# Reshaping an antibody against Rru_A2144

The starting design is an antibody Fv modelled against a loop and neighbouring helix of the UPF0386 protein Rru_A2144 from Rhodospirillum rubrum. All structures and outcomes here are computed rather than measured, so real binding may differ.

Target: MTISRTEQRVLHVLALGGRILHERGEGPKITTITCVTRDGLILADCDLAVFSRLRRRRLIESRAGGPYRLSPLGRAMVRPQSDNQGHITC

Starting design: VH: EVQLVQSGAEVKKPGASVKVSCKASGYTLTSYVTHWVRQAPGQGLEWIGGIHAYLDLTVYRRKFQGRVTMTADTSTSTVYMELSSLRSEDTAVYYCARTDDGRGFAVWGQGTLVTVSS VL: DVQVTQSPSSLSASVGDRVTITCRSSQSLLSSLFPSTSSWYLHKPGKAPQLLIYEDSKRASGVPDRFSGSGSGTDFTLTISSLQPEDFATYYCMQIGVGHSTFGQGTKVEIK

Folding the sequences together gives this model.
Amino acid sequence: MTISRTEQRVLHVLALGGRILHERGEGPKITTITCVTRDGLILADCDLAVFSRLRRRRLIESRAGGPYRLSPLGRAMVRPQSDNQGHITC
Amino acid sequence: EVQLVQSGAEVKKPGASVKVSCKASGYTLTSYVTHWVRQAPGQGLEWIGGIHAYLDLTVYRRKFQGRVTMTADTSTSTVYMELSSLRSEDTAVYYCARTDDGRGFAVWGQGTLVTVSS
Amino acid sequence: DVQVTQSPSSLSASVGDRVTITCRSSQSLLSSLFPSTSSWYLHKPGKAPQLLIYEDSKRASGVPDRFSGSGSGTDFTLTISSLQPEDFATYYCMQIGVGHSTFGQGTKVEIK
Repeated sequence: MTISRTEQRVLHVLALGGRILHERGEGPKITTITCVTRDGLILADCDLAVFSRLRRRRLIESRAGGPYRLSPLGRAMVRPQSDNQGHITC
Repeated sequence: EVQLVQSGAEVKKPGASVKVSCKASGYTLTSYVTHWVRQAPGQGLEWIGGIHAYLDLTVYRRKFQGRVTMTADTSTSTVYMELSSLRSEDTAVYYCARTDDGRGFAVWGQGTLVTVSS
Repeated sequence: DVQVTQSPSSLSASVGDRVTITCRSSQSLLSSLFPSTSSWYLHKPGKAPQLLIYEDSKRASGVPDRFSGSGSGTDFTLTISSLQPEDFATYYCMQIGVGHSTFGQGTKVEIK
């Protein structure tokens, strides 16, 4: 699985306790997202396209409609891996 | 021991710039956000902004946007705050502070007095 | 723009008094999905601020149990159950939110 530079930065924010906040317009579709560090800093590089890709790949998940965080798969992608596991390329 | 040690007091003229350093020891600078807070004489605490050295992210309070720059030198474990176009109202004690895993500002530098005098 | 307002701005009290300071944020995020947290600081002239309470109600290491925090949403309270001589200082609340950290204007606690 190839992880882009921007996707790696998002996964690192989440691994450090950050969250992806989401809002819906008047319909069921998420229209706005904000990737925020635990201290409230905003990672602007995380746009809706990046968010959608991470969600589609199941690297991030939400519980009960709450903020998105790393899934178990997403957490595995951020940690240093032995040679017998996939690598994150920059 | 976790410490933040700041550079010494500075006296500046209006229109000049000042660069205050904040050296971290006892922890990995890149694992935490470093914030800057000031207190002018007779005033309360005022947050200026913060920097996350690993993510290369900064955030500045709107009133300082365009006048403040925060940088980090991870090889020396030092964060810098530079404030330009100084005015007399920028006279204050400037503090650096680190959050403790999102638990507010648990570790503070000793403060740096910056005096801007005409 | 987020404002954080403390009440009162100052108070006079005697040793042994119960002191209550309140803090209100002007902005409550509708999506309150980001855990907005409050913290409380003690500040004496010539010294760095000292963290007392974090995450609304948790006492920082080494802080005596006479200090307690409570509240949620936009309203937070610091209580000193029995004021001691070393507690005469200025107290600040702070809110961490998305894209900001904002201090209240301060509450000066003076000896009566």

HC and LC mark the antibody's heavy and light chains, each numbered sequentially. HC Val33, HC Thr99 and LC Ile96 surround target Asp39, while HC Asp101 and LC Gly99 form backbone hydrogen bonds with target Arg38 and Gly40, respectively. HC Tyr54 and Leu55 meet the helix at target Arg9, His12 and Val13. Each candidate is compared with the incumbent, the best design so far.

## Tyrosine in place of HC Val33, glutamate in place of HC Leu55, leucine in place of LC Gly99

These mutations are predicted to destabilize the complex greatly. All three original residues touch the target, and larger side chains may crowd its loop, but the new pose is too uncertain to assign blame.

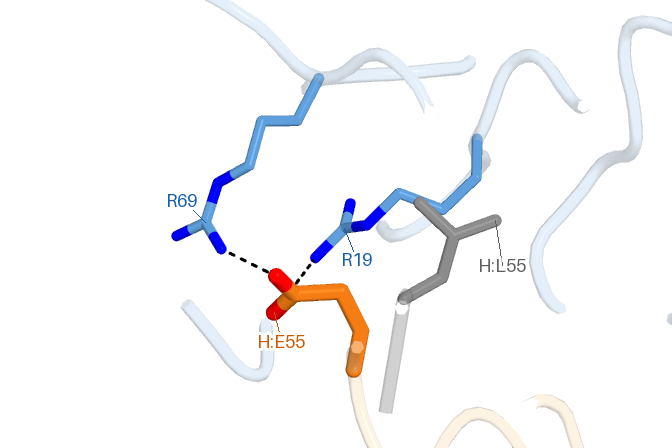
Glutamate (orange) in place of HC Leu55 (gray, overlaid on the new pose), with target Arg19 and Arg69 (blue). In every panel, a dashed line is a polar contact in that particular model; the text follows the consensus of the predictions, so the two can differ.

## Isoleucine in place of HC Tyr54, serine in place of LC Leu33

Predicted stability hardly changes, so the incumbent stays. The isoleucine loses tyrosine's packing against target His12, while the serine gains hydrogen bonds to target Arg19 and Arg69, perhaps an even trade.

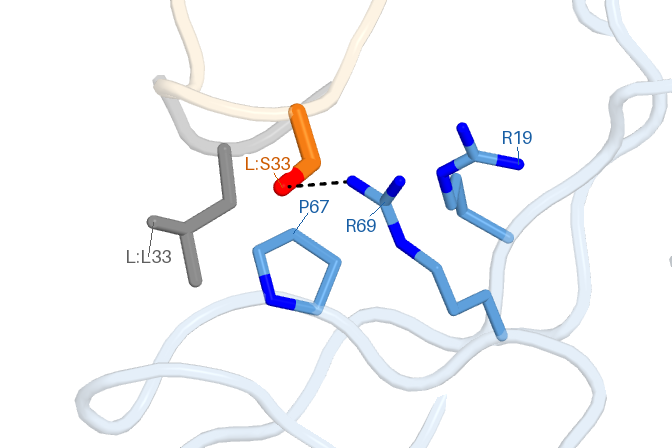
Serine in place of LC Leu33, with target Arg19, Pro67 and Arg69.

## Leucine in place of HC Gly50, aspartate in place of HC Leu55, histidine in place of HC Thr99

Strong destabilization is predicted, and no reliable pose emerges. Replacing the threonine that hydrogen-bonds to target Asp39 is one possible cause.

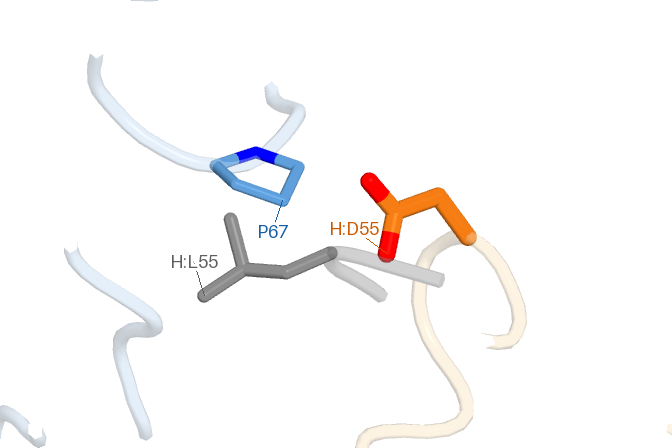
Aspartate in place of HC Leu55, with target Pro67.

## Arginine in place of LC Ile96, phenylalanine in place of LC Gly97

This pair is predicted to leave stability much the same and is dropped. Arginine lies against target Asp39 as isoleucine does, and phenylalanine, like glycine, only grazes target Gly40.

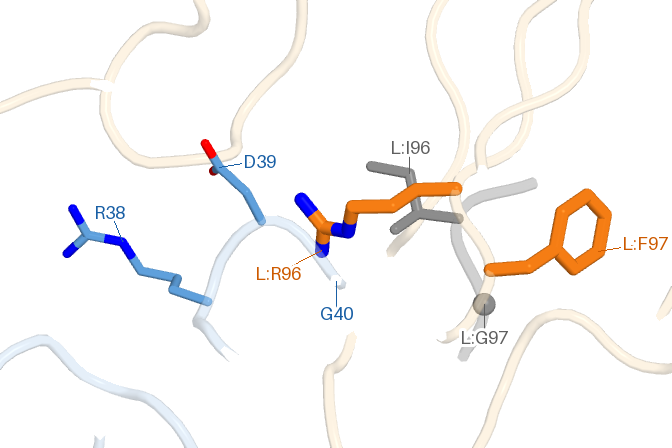
Arginine and phenylalanine in place of LC Ile96 and Gly97, with target Asp39 and Gly40.

## Threonine in place of HC Leu55, tyrosine in place of LC Gly97, methionine in place of LC Val98

The candidate is predicted to destabilize the complex severely. The valine fits against target Val36 and Ile42, where methionine may be too long, though no dependable pose confirms this.

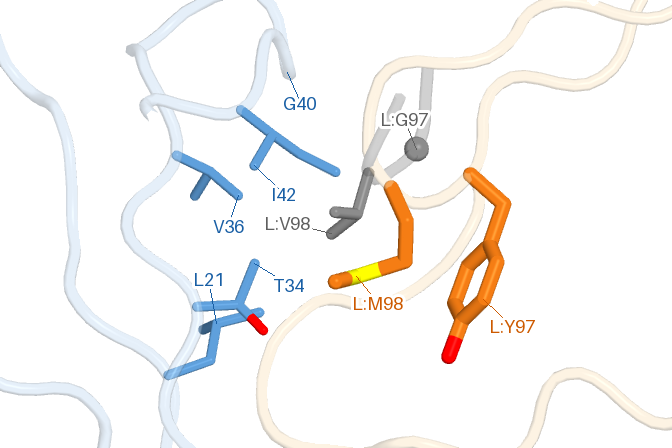
Tyrosine and methionine in place of LC Gly97 and Val98, with target Val36, Gly40 and Ile42.

## Tyrosine in place of HC Asp101, serine in place of LC Leu33

Together these are predicted to stabilize the complex slightly, and both carry forward. Tyrosine keeps the backbone hydrogen bond to target Arg38 and adds packing against it and target Leu16, which may explain the gain. The serine makes only glancing contact.

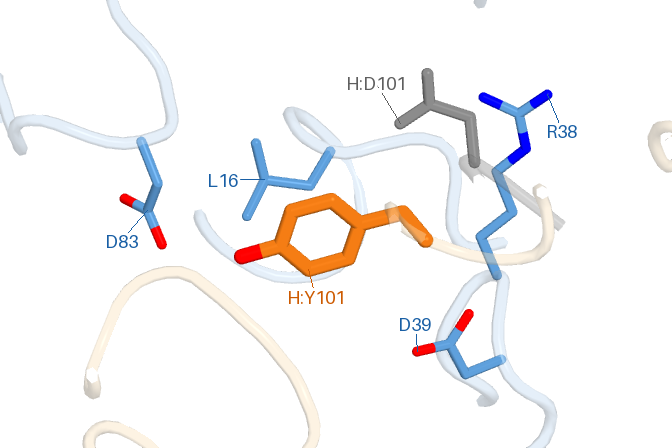
Tyrosine in place of HC Asp101, with target Leu16 and Arg38.

## Glutamate in place of HC Tyr54, tyrosines in place of LC Gly97 and Val98

A large loss of stability is predicted, leaving the pose unresolved. The mutations remove a ring from target His12 and Gln81 and add bulk where valine meets target Val36 and Ile42; either could hurt.

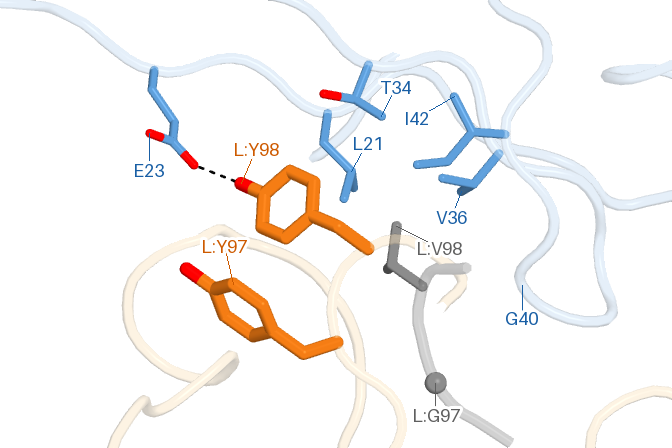
Tyrosines in place of LC Gly97 and Val98, with target Val36, Gly40 and Ile42.

## Leucine in place of HC His52, aspartate in place of HC Tyr101, phenylalanine in place of LC Gly97

This candidate is predicted to stabilize the complex and becomes the incumbent. The restored aspartate gives up target Leu16 but holds Arg38, and HC His35 gains a hydrogen bond to target Asp39. Leucine and phenylalanine scarcely reach the target, so any benefit from them is probably indirect.

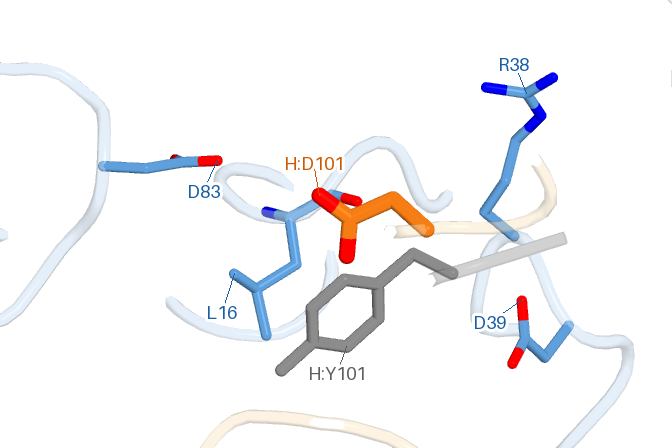
Aspartate in place of HC Tyr101, with target Leu16 and Arg38.

## Glutamate in place of LC Ile96, leucine in place of LC Phe97

The predicted effect is neutral, and neither is kept. Glutamate loses isoleucine's contact with target Asp39, possibly through charge repulsion. The pose shifts, and new hydrogen bonds from HC Ser31 to target Arg38 and His87 may compensate.

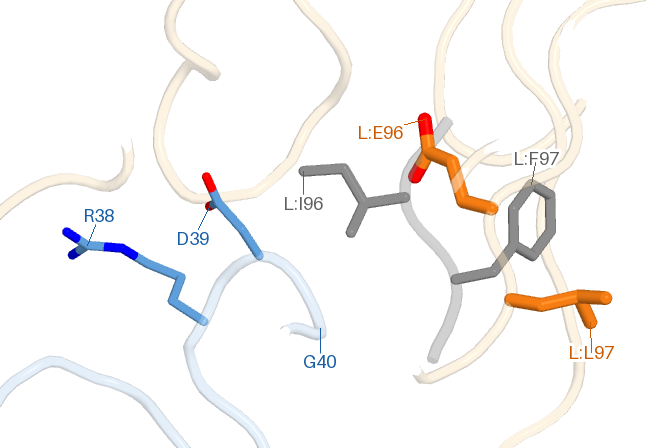
Glutamate and leucine in place of LC Ile96 and Phe97, with target Asp39 and Gly40.

## Tryptophans in place of LC Ser36 and Thr37, phenylalanine in place of LC Ile96

With predicted stability about level, the incumbent remains. Neither tryptophan finds substantial contact, and phenylalanine simply takes over the packing against target Asp39.

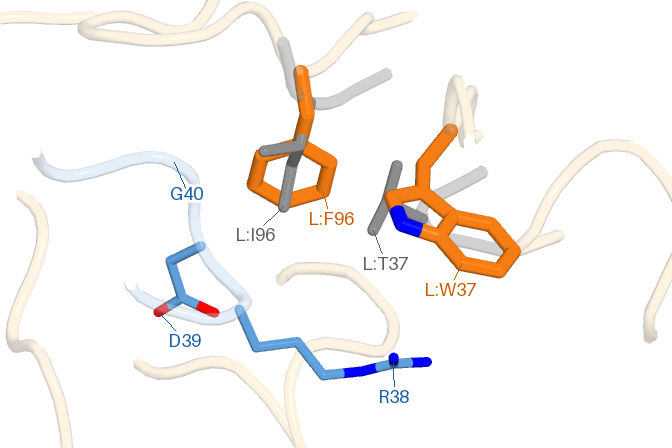
Tryptophan and phenylalanine in place of LC Thr37 and Ile96, with target Arg38 and Asp39.

## Histidine in place of HC Val33, tryptophan in place of LC Pro35, tyrosine in place of LC Val98

The trio is predicted to destabilize the complex sharply. Compact residues touching target Arg38, Asp39, Leu41 and Ile42 all become aromatic. Crowding is plausible, but the pose is too doubtful to tell.

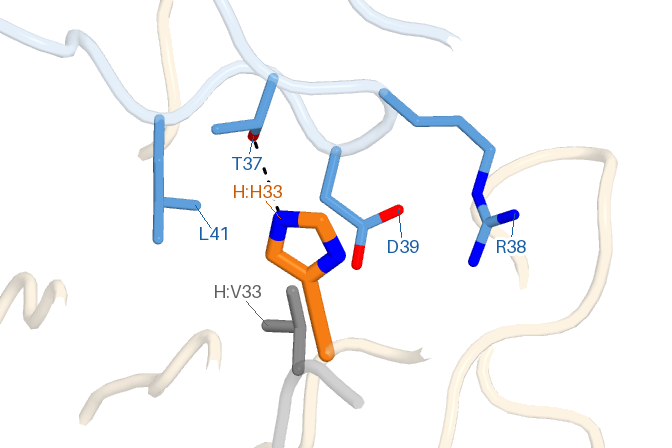
Histidine in place of HC Val33, with target Asp39 and Leu41.

## Tyrosine in place of HC Asp101, aspartate in place of HC Ala106, glycine in place of LC Phe97

Here the prediction is a less stable complex. Tyrosine regains target Leu16, but this time the backbone hydrogen bond to target Arg38 disappears. Glycine may also loosen its own loop.

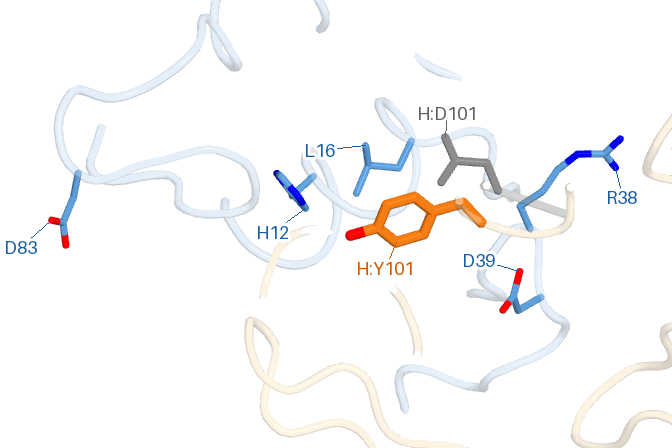
Tyrosine in place of HC Asp101, with target Leu16 and Arg38.

## Tryptophan in place of HC Asp101, tyrosine in place of LC Ser101

These mutations are predicted to destabilize the complex greatly. Tryptophan adds packing against target Leu16, and tyrosine hydrogen-bonds to the backbone of target Asp39. However, the pose shifts and Asp39 loses its bond to HC His35 and its packing with LC Ile96, which may outweigh those gains.

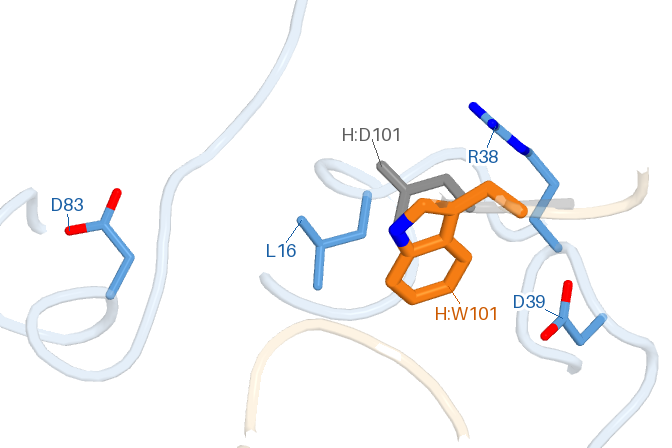
Tryptophan in place of HC Asp101, with target Leu16, Arg38 and Asp39.

## Asparagine in place of LC Ser36, glycine in place of LC Phe97

This pair is predicted to destabilize the complex. Neither position has much contact, yet the pose moves, separating HC Leu57 from target Leu43 and LC Val98 from target Ile42. The phenylalanine may help position its neighbour.

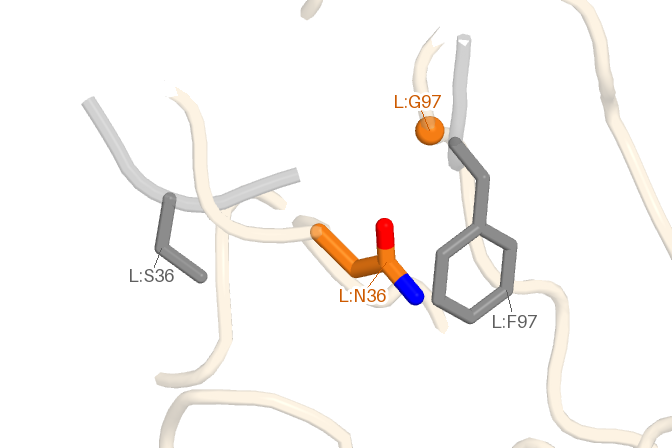
Asparagine and glycine in place of LC Ser36 and Phe97.

## Aspartate in place of HC Leu55, glutamine in place of HC Gly102, glutamate in place of LC Ser36

No appreciable change is predicted, so the incumbent holds. Aspartate keeps the backbone hydrogen bond to target Arg9 and adds a hydrogen bond to His12. That may offset glutamine losing glycine's backbone bond to target Asp39 as the pose shifts.

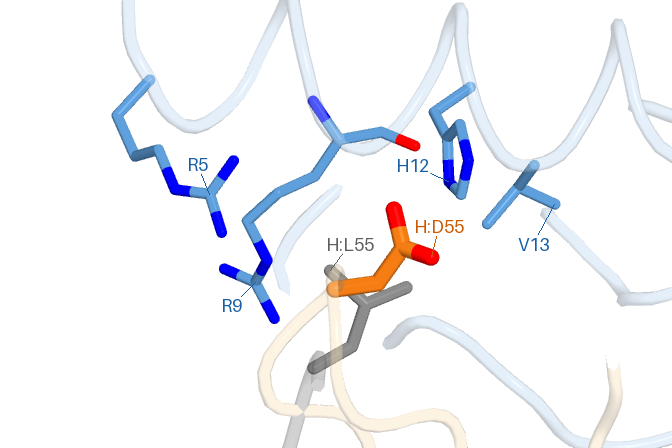
Aspartate in place of HC Leu55, with target Arg9, His12 and Val13.

## Glutamine in place of LC Leu30, methionine in place of LC Pro35, threonine in place of LC Ile96

The candidate roughly matches the incumbent's predicted stability and is set aside. Methionine keeps target Arg38 and also reaches Val36, without evident benefit, while threonine preserves packing against target Asp39.

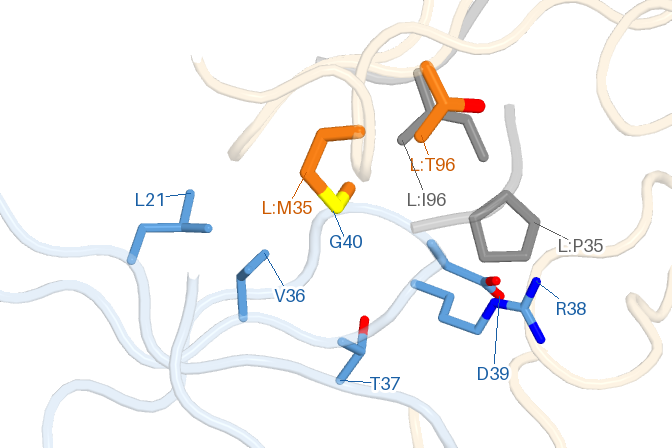
Methionine and threonine in place of LC Pro35 and Ile96, with target Val36, Arg38 and Asp39.

## Asparagine in place of LC Lys58, arginine in place of LC Ile96, proline in place of LC Val98

These mutations are predicted to stabilize the complex, and all are kept. Proline adds target Val36 to valine's contact with Ile42 and may stiffen its loop. Arginine rests against target Asp39, whose charge it complements, although an earlier candidate carrying it shows no gain. The asparagine makes no lasting contact. Elsewhere, HC Asp101 trades its backbone bond to target Arg38 for a salt bridge.

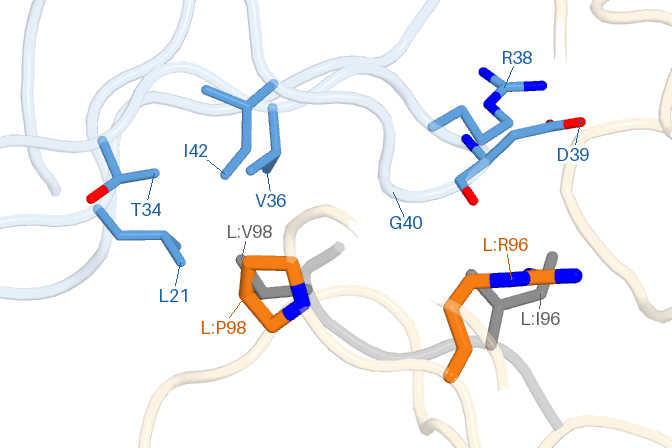
Arginine and proline in place of LC Ile96 and Val98, with target Val36, Asp39 and Ile42.

## Glutamate in place of HC Asp100, serine in place of LC Leu30, alanine in place of LC Arg96

Destabilization is predicted. Alanine loses arginine's contact with target Asp39, while the other two positions stay off the interface. HC Arg103 also approaches target Arg38, so repulsion may contribute.

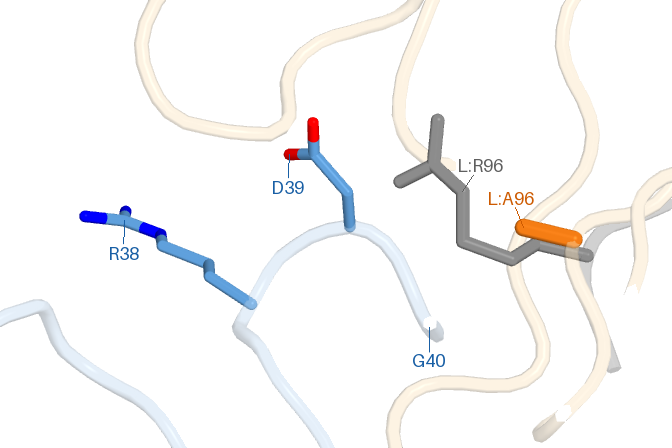
Alanine in place of LC Arg96, with target Arg38 and Asp39.

## What this target wants

The best design carries HC Leu52 with LC Ser33, Asn58, Arg96, Phe97 and Pro98. Its complex is predicted to be far more stable than the starting one, with moderate confidence in the interface.

Final design: VH: EVQLVQSGAEVKKPGASVKVSCKASGYTLTSYVTHWVRQAPGQGLEWIGGILAYLDLTVYRRKFQGRVTMTADTSTSTVYMELSSLRSEDTAVYYCARTDDGRGFAVWGQGTLVTVSS VL: DVQVTQSPSSLSASVGDRVTITCRSSQSLLSSSFPSTSSWYLHKPGKAPQLLIYEDSNRASGVPDRFSGSGSGTDFTLTISSLQPEDFATYYCMQRFPGHSTFGQGTKVEIK

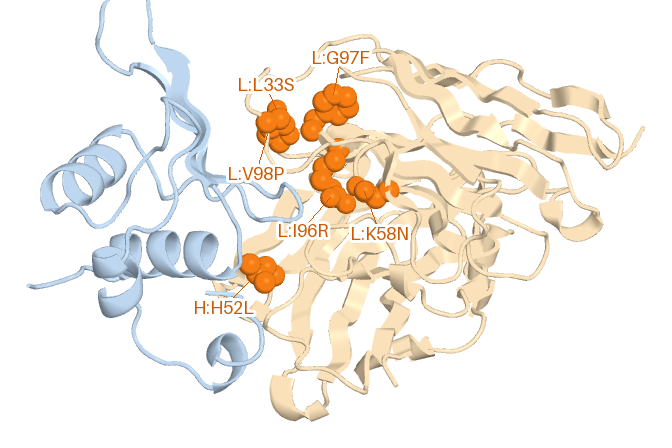
The final complex, with the target pale blue, the binder pale orange and mutated side chains as orange spheres.

The predictions favor a close fit around the target's loop. Target Asp39 takes hydrogen bonds from polar HC His35 and Thr99 and packing from HC Val33 and LC Arg96, while target Arg38 pairs with acidic HC Asp101. LC Gly99 bonds backbone to backbone with target Gly40. Compact nonpolar residues (HC Val33, Leu57 and Val59, and LC Pro98) cover target Val36 and Leu41 through Leu43.

Beyond the loop, HC Tyr54 and Leu55 hold the helix, where aspartate can also serve at HC position 55, and HC Ser31 and Tyr32 meet target His87.

The predictions disfavor candidates with bulkier residues at HC position 33 or LC positions 98 and 99, or with LC Phe97 returned to glycine. Because every mutation comes with others, these are trends rather than isolated effects. Extra contacts seem to offer little if they disturb the fit around target Asp39.